The binder covers a patch of an L,D-TPase catalytic domain-containing protein where strands meet a long loop, a surface that mixes hydrophobic side chains, arginines and exposed backbone. All structures and outcomes here come from computed predictions, and none has been checked by experiment.

Target sequence: MPTLVFSNAYRTLAWPALGLKWSARSGPWGEGELPAGRYLIGRREIVPYSSRVPEGFRDGSGQGYFVPIYPTFPTHRGKDGRLGIHPDGNKPGTRGCIGIQREHAKDFYEHIVKTPINAHLTLEVR

Starting minibinder, 71 residues: MEYIPRLVTLEDGTERVLLIRFRDVREGRATLEEAAERARAKVGGVSDESMARALEIVRERAEADMEWLNQ

Backbone model:
């Protein structure tokens, strides 16, 4: 069972074991929506909630975060930058990352940083 | 950021996570292939086929992942 499930069609990021969901979207910019498949989550590499992230990764408070993800398959997205989960910024959409609705994006962060630093977290994208 | 994870399959079919120290590659202490082989050695039992597929993915994403490690 994956830790997180993201649905492009339903625009939801779910955490089934906790019974939690957040509104989220991927794309349409760059090479489009995040490809379906399995990804590893970079728990150790989370960029912590702060004002030191790019504006596009900030929620309405002026702070934000970045949770890296790593595909387990070739994505053929060589032009796009790093992939991850972050707050949806001022402009609707992303270049392939999962952008969580700004009003609730901090709540997701607070749950994921409570996981152990060495946890093997996974994401399924549908 | 010090580690980048990759999924591999052991010879017995079990899935495991390979933790590659991209800092070593960025700083010139290892090639990407050397860093991946060091991570493979820590896991043990990774098939050559699974390792080759993991490296394909690593090479595809290396430039983007390296960019964040330079911050």
């Amino acid at each position: 069972m994956p830790t997180l499930v993201f649905s492009n069609a339903y625009r939801t990021l779910a955490w089934p074991a906790l019974g939690l969901k957040w509104s989220a979207r991927s794309g349409p910019w760059g090479e489009g929506e995040l490809p379906a498949g399995r990804y590893l989550i970079g728990r150790r590499e989370i960029v912590p909630y702060s004002s030191r992230v790019p504006e596009g990764f900030r929620d309405g408070s002026g702070q934000g975060y970045f949770v890296p993800i790593y595909p387990t398959f070739p994505t053929h997205r060589g032009k796009d930058g790093r992939l991850g989960i972050h707050p949806d910024g001022n402009k609707p959409g992303t270049r392939g990352c999962i952008g969580i609705q700004r009003e609730h994006a901090k709540d997701f962060y607070e749950h994921i940083v409570k996981t152990p630093i060495n946890a093997h977290l996974t994401l399924e994208v549908r | 950021m010090e580690y980048i994870p990759r999924l591999v399959t052991l010879e017995d079919g079990t899935e495991r996570v390979l933790l590659i120290r991209f800092r070593d590659v960025r700083e010139g202490r290892a090639t990407l292939e050397e860093a991946a082989e060091r991570a493979r050695a820590k896991v043990g039992g990774v098939s050559d086929e699974s390792m080759a597929r993991a490296l394909e993915i690593v090479r595809e994403r290396a430039e983007a992942d390296m960019e964040w490690l330079n911050q």

The binder's first strand runs past target Glu45, Leu40, Tyr70 and Thr72, and its second reaches target Arg38 and His120. Its third helix follows the target loop from Thr72 to Leu83. Each mutant is made from, and compared with, the best design so far, called the template.

The first mutant, M1D/W68E, scores far below the starting design. Binder Met1 originally rests against target Glu45, while Trp68, on the third helix, lies against target Val47, Phe66 and Arg82. The mutant cannot be placed reliably on the target. Charge repulsion near Glu45 and loss of the aromatic ring are both plausible causes, but their effects cannot be separated.

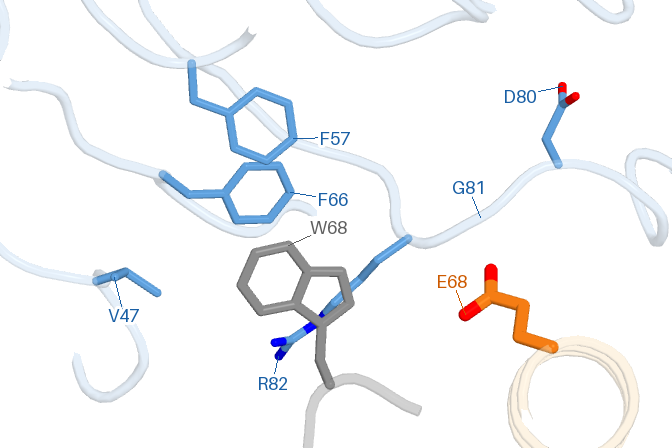
W68E laid onto the earlier pose near target Val47, Phe66 and Arg82, with the old side chain gray, the new one orange and target residues blue. The close-ups each come from a single predicted structure, whose polar contacts are dashed; only those that persist from model to model count as bonds in the text.

Y3W, in the first strand, is predicted to be neutral, so the template stays. Binder Tyr3 makes a backbone hydrogen bond to target Glu45. Tryptophan instead leans on target Arg44, while binder Trp68 loses touch with target Arg82. The gains and losses may roughly cancel.

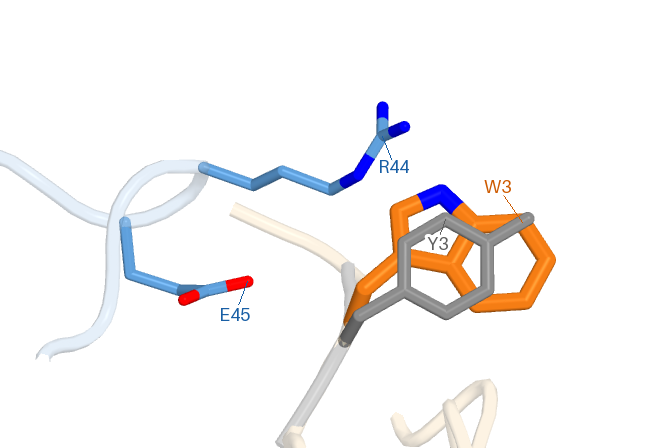
Y3W beside target Arg44 and Glu45.

With D65S, in the third helix, the modelled interface deteriorates sharply. Binder Asp65 only grazes target Tyr70 and Arg82, yet serine leaves no dependable pose. Such light contacts do not explain the loss, although attraction between the aspartate and Arg82 might contribute.

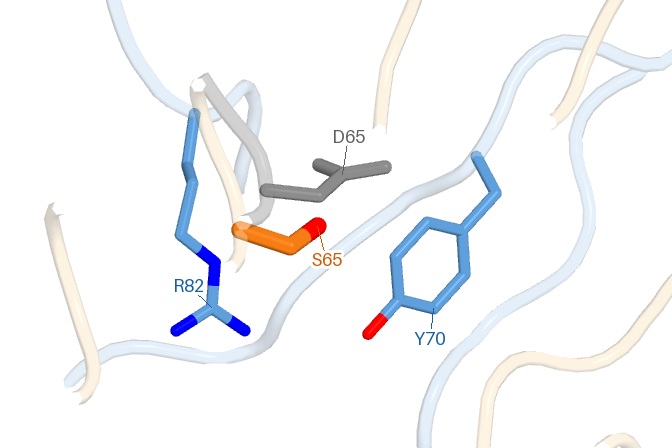
D65S near target Tyr70 and Arg82.

W68R is expected to give a much weaker binder. Arginine replaces the ring that lies against target Val47 and Phe66, and no convincing complex emerges. This mutation stands alone, and it suggests that a long, charged side chain cannot substitute for tryptophan's broad hydrophobic face.

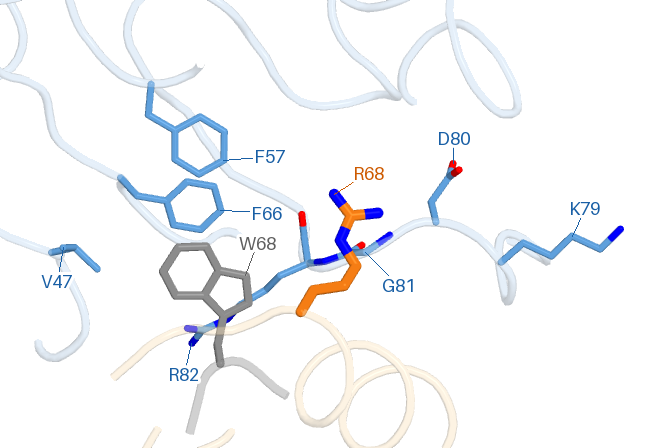
W68R laid onto the earlier pose, among target Val47, Phe57, Phe66 and Arg82.

L7F, in the first strand, underperforms badly in silico. Binder Leu7 sits against target Thr72, whereas the phenylalanine mutant has no trustworthy placement. A rigid ring may be too bulky for this spot.

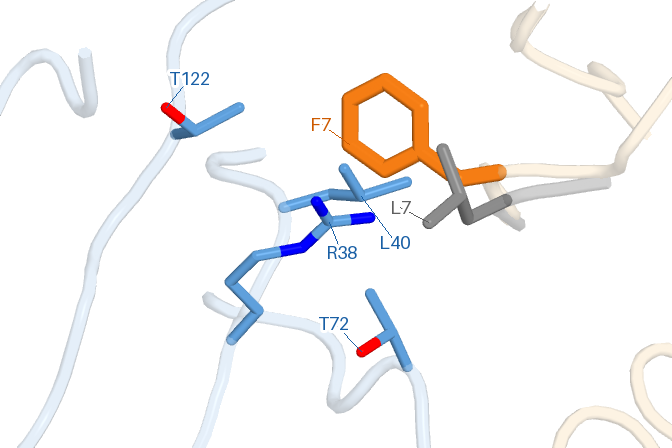
L7F laid onto the earlier pose, with target Arg38, Leu40, Thr72 and Thr122.

D65Q is predicted to be strongly deleterious. As with serine, the binder's position becomes uncertain. Neither a short nor a longer neutral polar side chain replaces aspartate, consistent with its charge being useful near target Arg82.

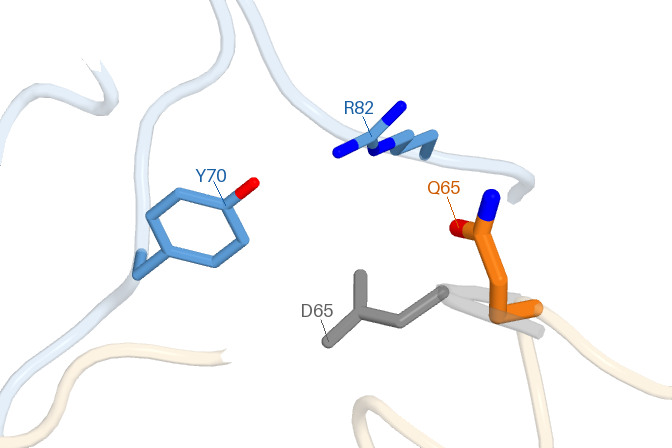
D65Q laid onto the earlier pose, next to target Tyr70 and Arg82.

R6Q, in the first strand, scores above the starting design and becomes the template. Binder Arg6 lies against target Tyr70, while glutamine instead hydrogen-bonds to the backbone of target Pro71. Its amide seems well suited to that carbonyl, and shedding a positive charge may also help on this arginine-rich surface.

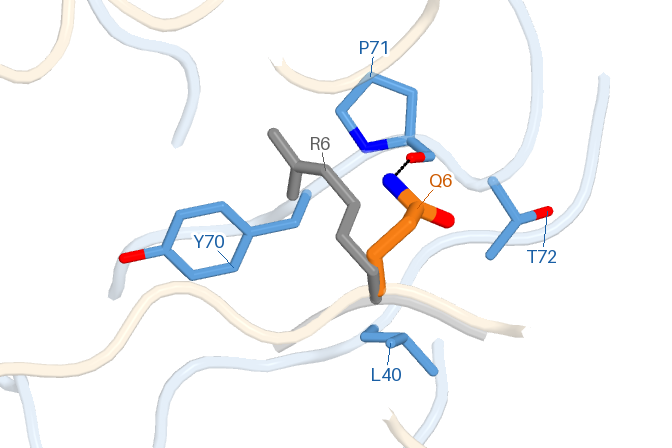
R6Q with target Leu40, Tyr70, Pro71 and Thr72.

I57S, in the third helix, scores far below the new template. Binder Ile57 nestles against target Thr72, Phe73 and Pro74. Serine retains the Phe73 contact and hydrogen-bonds to the backbone of target Pro71 and Phe73. These bonds, even with new contacts elsewhere along the helix, apparently cannot repay the lost hydrophobic bulk.

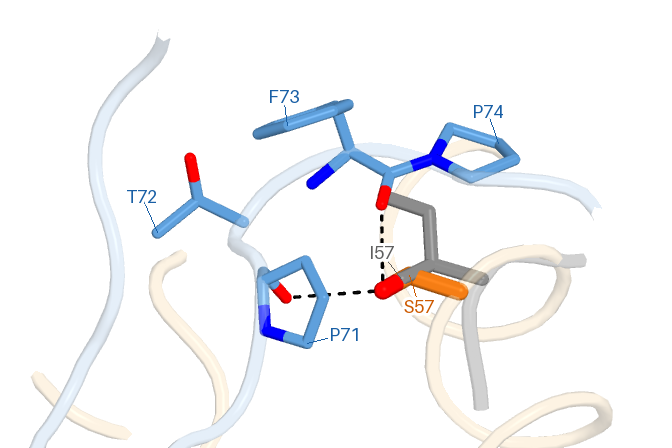
I57S against target Pro71, Thr72, Phe73 and Pro74.

The modelled interface deteriorates greatly with E60Q, a turn further along the helix. Binder Glu60 fits against target Pro74 and Thr75, and hydrogen-bonds to the Thr75 side chain and the backbone of Thr75 and His76. Glutamine merely brushes Thr75, and binder Arg61 loses its hold on target Gly81 and Leu83. The loop probably needs a carboxylate, in which both oxygens accept hydrogen bonds.

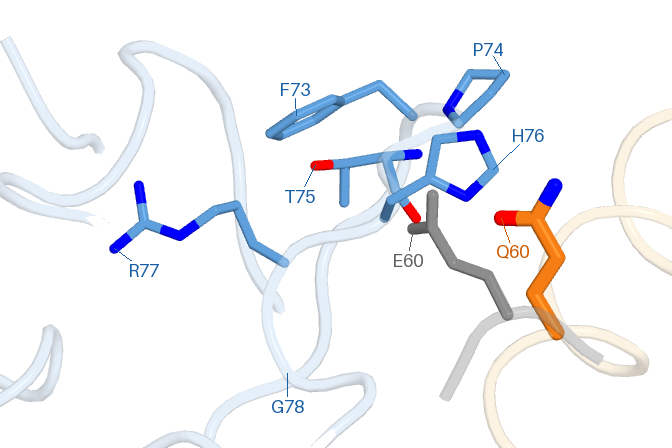
E60Q beside the target loop from Phe73 to Gly78.

E60L is expected to be a weaker binder than the template. Leucine only skims target Thr75, His76, Gly78 and Lys79, and its side chain cannot reproduce the glutamate's hydrogen bonds. The contacts do not clearly explain why it costs less than glutamine.

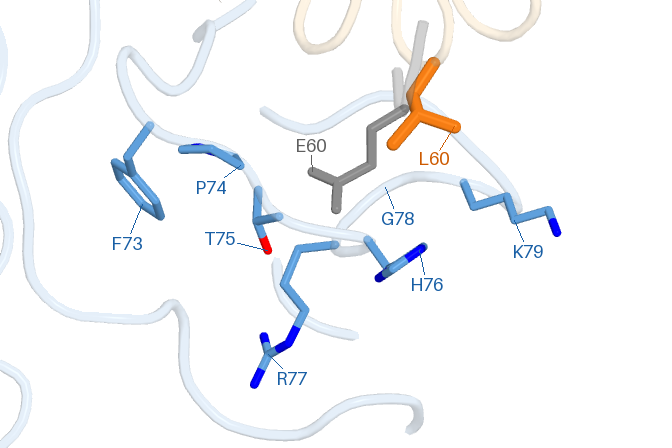
E60L with target Thr75, His76, Gly78 and Lys79.

W68Q underperforms by a wide margin in silico. Glutamine gives up the tryptophan's contacts with target Val47, Phe66 and Arg82, and hardly reaches Lys79 and Asp80. Binder Glu60 also loses its hydrogen bonds, suggesting that Trp68 helps seat the whole helix.

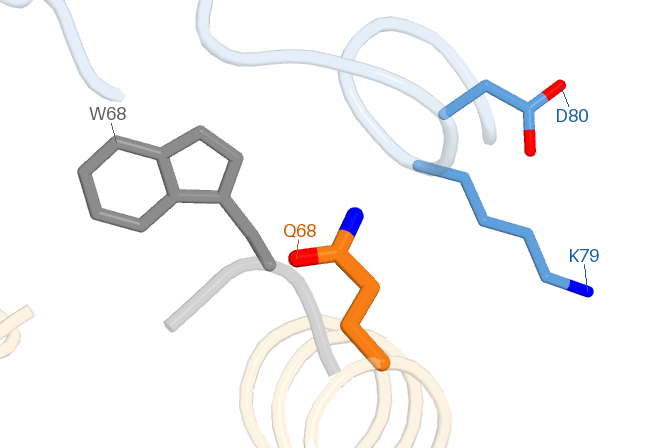
W68Q near target Lys79 and Asp80, with the old binder laid onto the new pose.

For E60Y, the prediction is strongly deleterious. Tyrosine rests on target Lys79 in place of bonding to Thr75 and His76, and binder Arg61 and Ala64 both lose contact with target Gly81. Extra bulk seems a poor trade for the polar network.

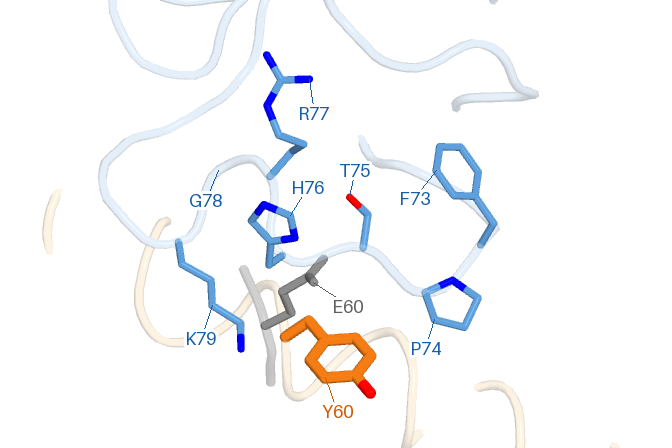
E60Y along the target loop from Phe73 to Lys79.

The double mutant L7I/L19D outperforms the template in silico, and both mutations are carried forward with R6Q. Binder Ile7 keeps the contact with target Thr72 and adds Leu40. On the second strand, where Leu19 has no lasting target contact, aspartate forms a salt bridge with target Arg44, which binder Tyr3 now touches too. Closer hydrophobic fit and charge pairing could each help, and neither can take sole credit.

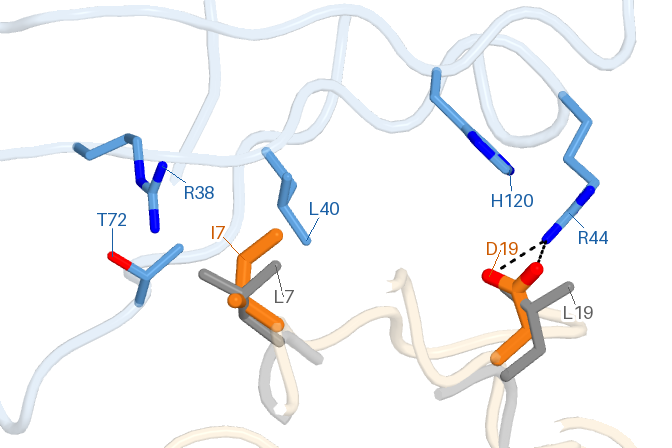
L7I/L19D with target Arg38, Leu40, Arg44, Thr72 and His120.

With D65Y, the modelled interface improves, and tyrosine joins the template. Binder Asp65 by now lies against target Arg82, and tyrosine preserves that contact. Binder Trp68 shifts from target Arg82 to Gly81, which binder Ala64 leaves. An aromatic face can pair favorably with arginine, as a carboxylate can, which may explain why tyrosine fares differently from serine and glutamine, although those were tested on an earlier template.

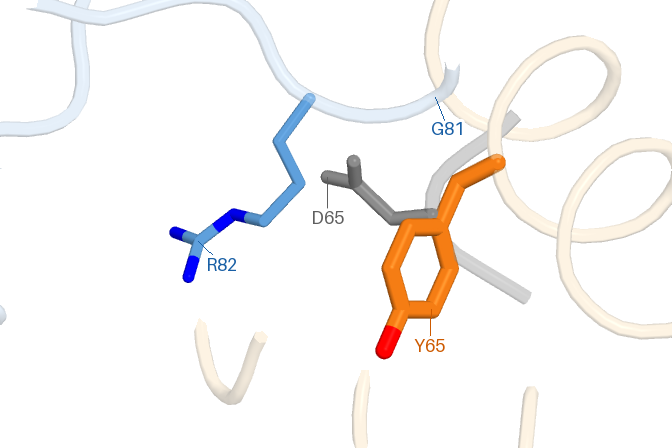
D65Y beside target Gly81 and Arg82.

I7W is expected to be a far weaker binder. In the current template, binder Ile7 touches target Leu40, and tryptophan extends to Arg38, Thr72 and Thr122 as well. However, the hydrogen bond from binder Gln6 moves from target Pro71 to Thr72, and binder Glu60 slips off target Pro74. As phenylalanine also suggests, a large ring here may disturb how the binder sits.

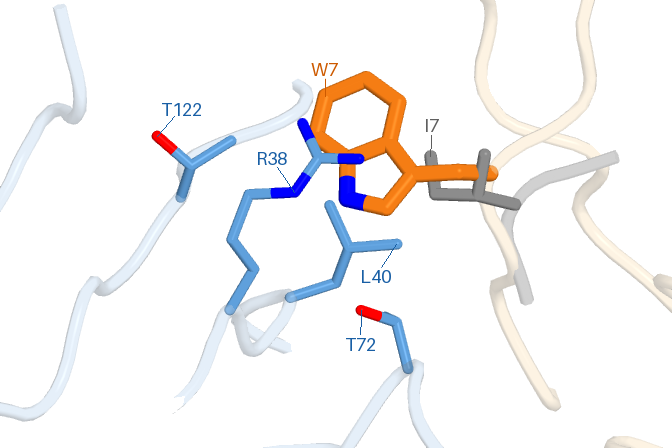
I7W among target Arg38, Leu40, Thr72 and Thr122.

E15D/E60F scores far below the template. On the binder's second strand, Asp15 maintains the salt bridge that Glu15 makes with target Arg38. Binder Phe60 covers target Pro74, Thr75 and His76 without hydrogen bonding, and binder Arg61 loses its bond to the backbone of target Arg77. The earlier single mutants make position 60 the likelier cause, though a cost from E15D cannot be excluded.

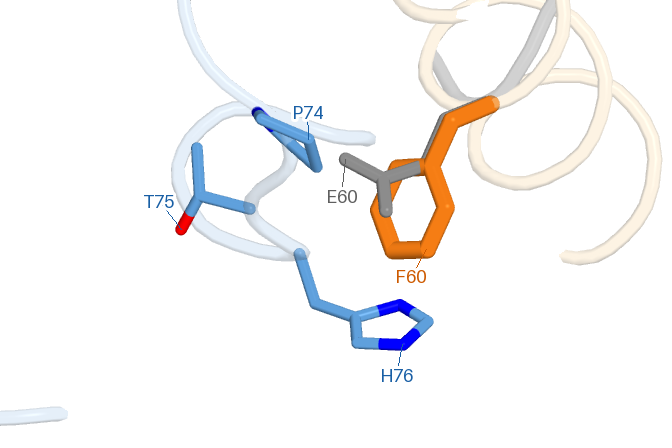
E60F near target Pro74, Thr75 and His76, with the old binder laid onto the new pose.

D19E/E60V is predicted to be deleterious. Binder Glu19 still pairs with target Arg44, but Val60 offers only contact with target His76 in exchange for the glutamate's network. The missing hydrogen bonds probably account for the decline, although neither mutation is tested alone.

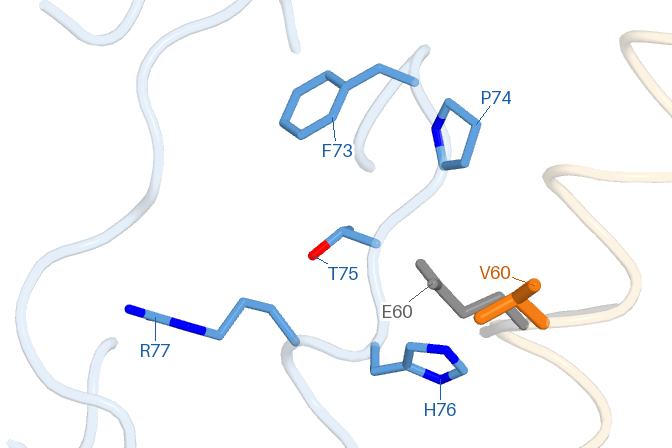
E60V beside the target loop from Phe73 to Arg77.

The best design overall is R6Q/L7I/L19D/D65Y, which scores far above the start and has a confidently predicted interface.

Final sequence: MEYIPQIVTLEDGTERVLDIRFRDVREGRATLEEAAERARAKVGGVSDESMARALEIVRERAEAYMEWLNQ

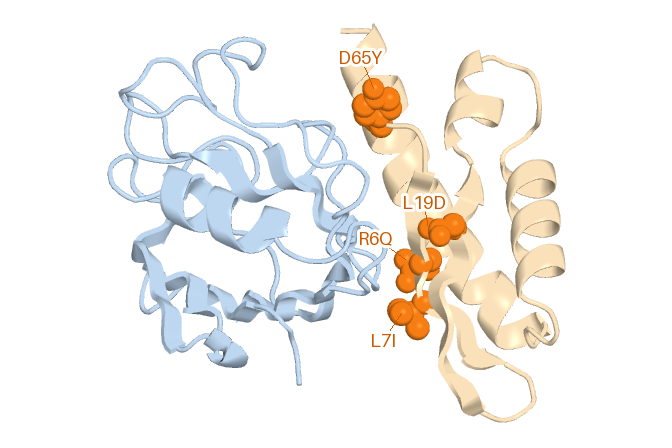
The whole final complex, with the target pale blue, the binder pale orange and side chains that differ from the start as orange spheres.

Along the binder's third helix, the predictions favor hydrophobic Ile57 against target Thr72 to Pro74, and a glutamate at position 60 to hydrogen-bond with target Thr75 and His76. Binder Arg61 bonds to the same loop, though it is never varied. Further on, they favor tyrosine at 65 against target Arg82 and tryptophan at 68, which ends up beside target Asp80 and Gly81.

On the binder's strands, they favor glutamine at 6 for the backbone of target Pro71, a medium-sized aliphatic residue at 7 near target Leu40, and acidic residues at 15 and 19 facing target Arg38 and Arg44. They disfavor aromatic rings at 7, serine at 57, serine or glutamine at 65, and every tested replacement of Glu60 or Trp68, even when the new side chain finds contacts of its own.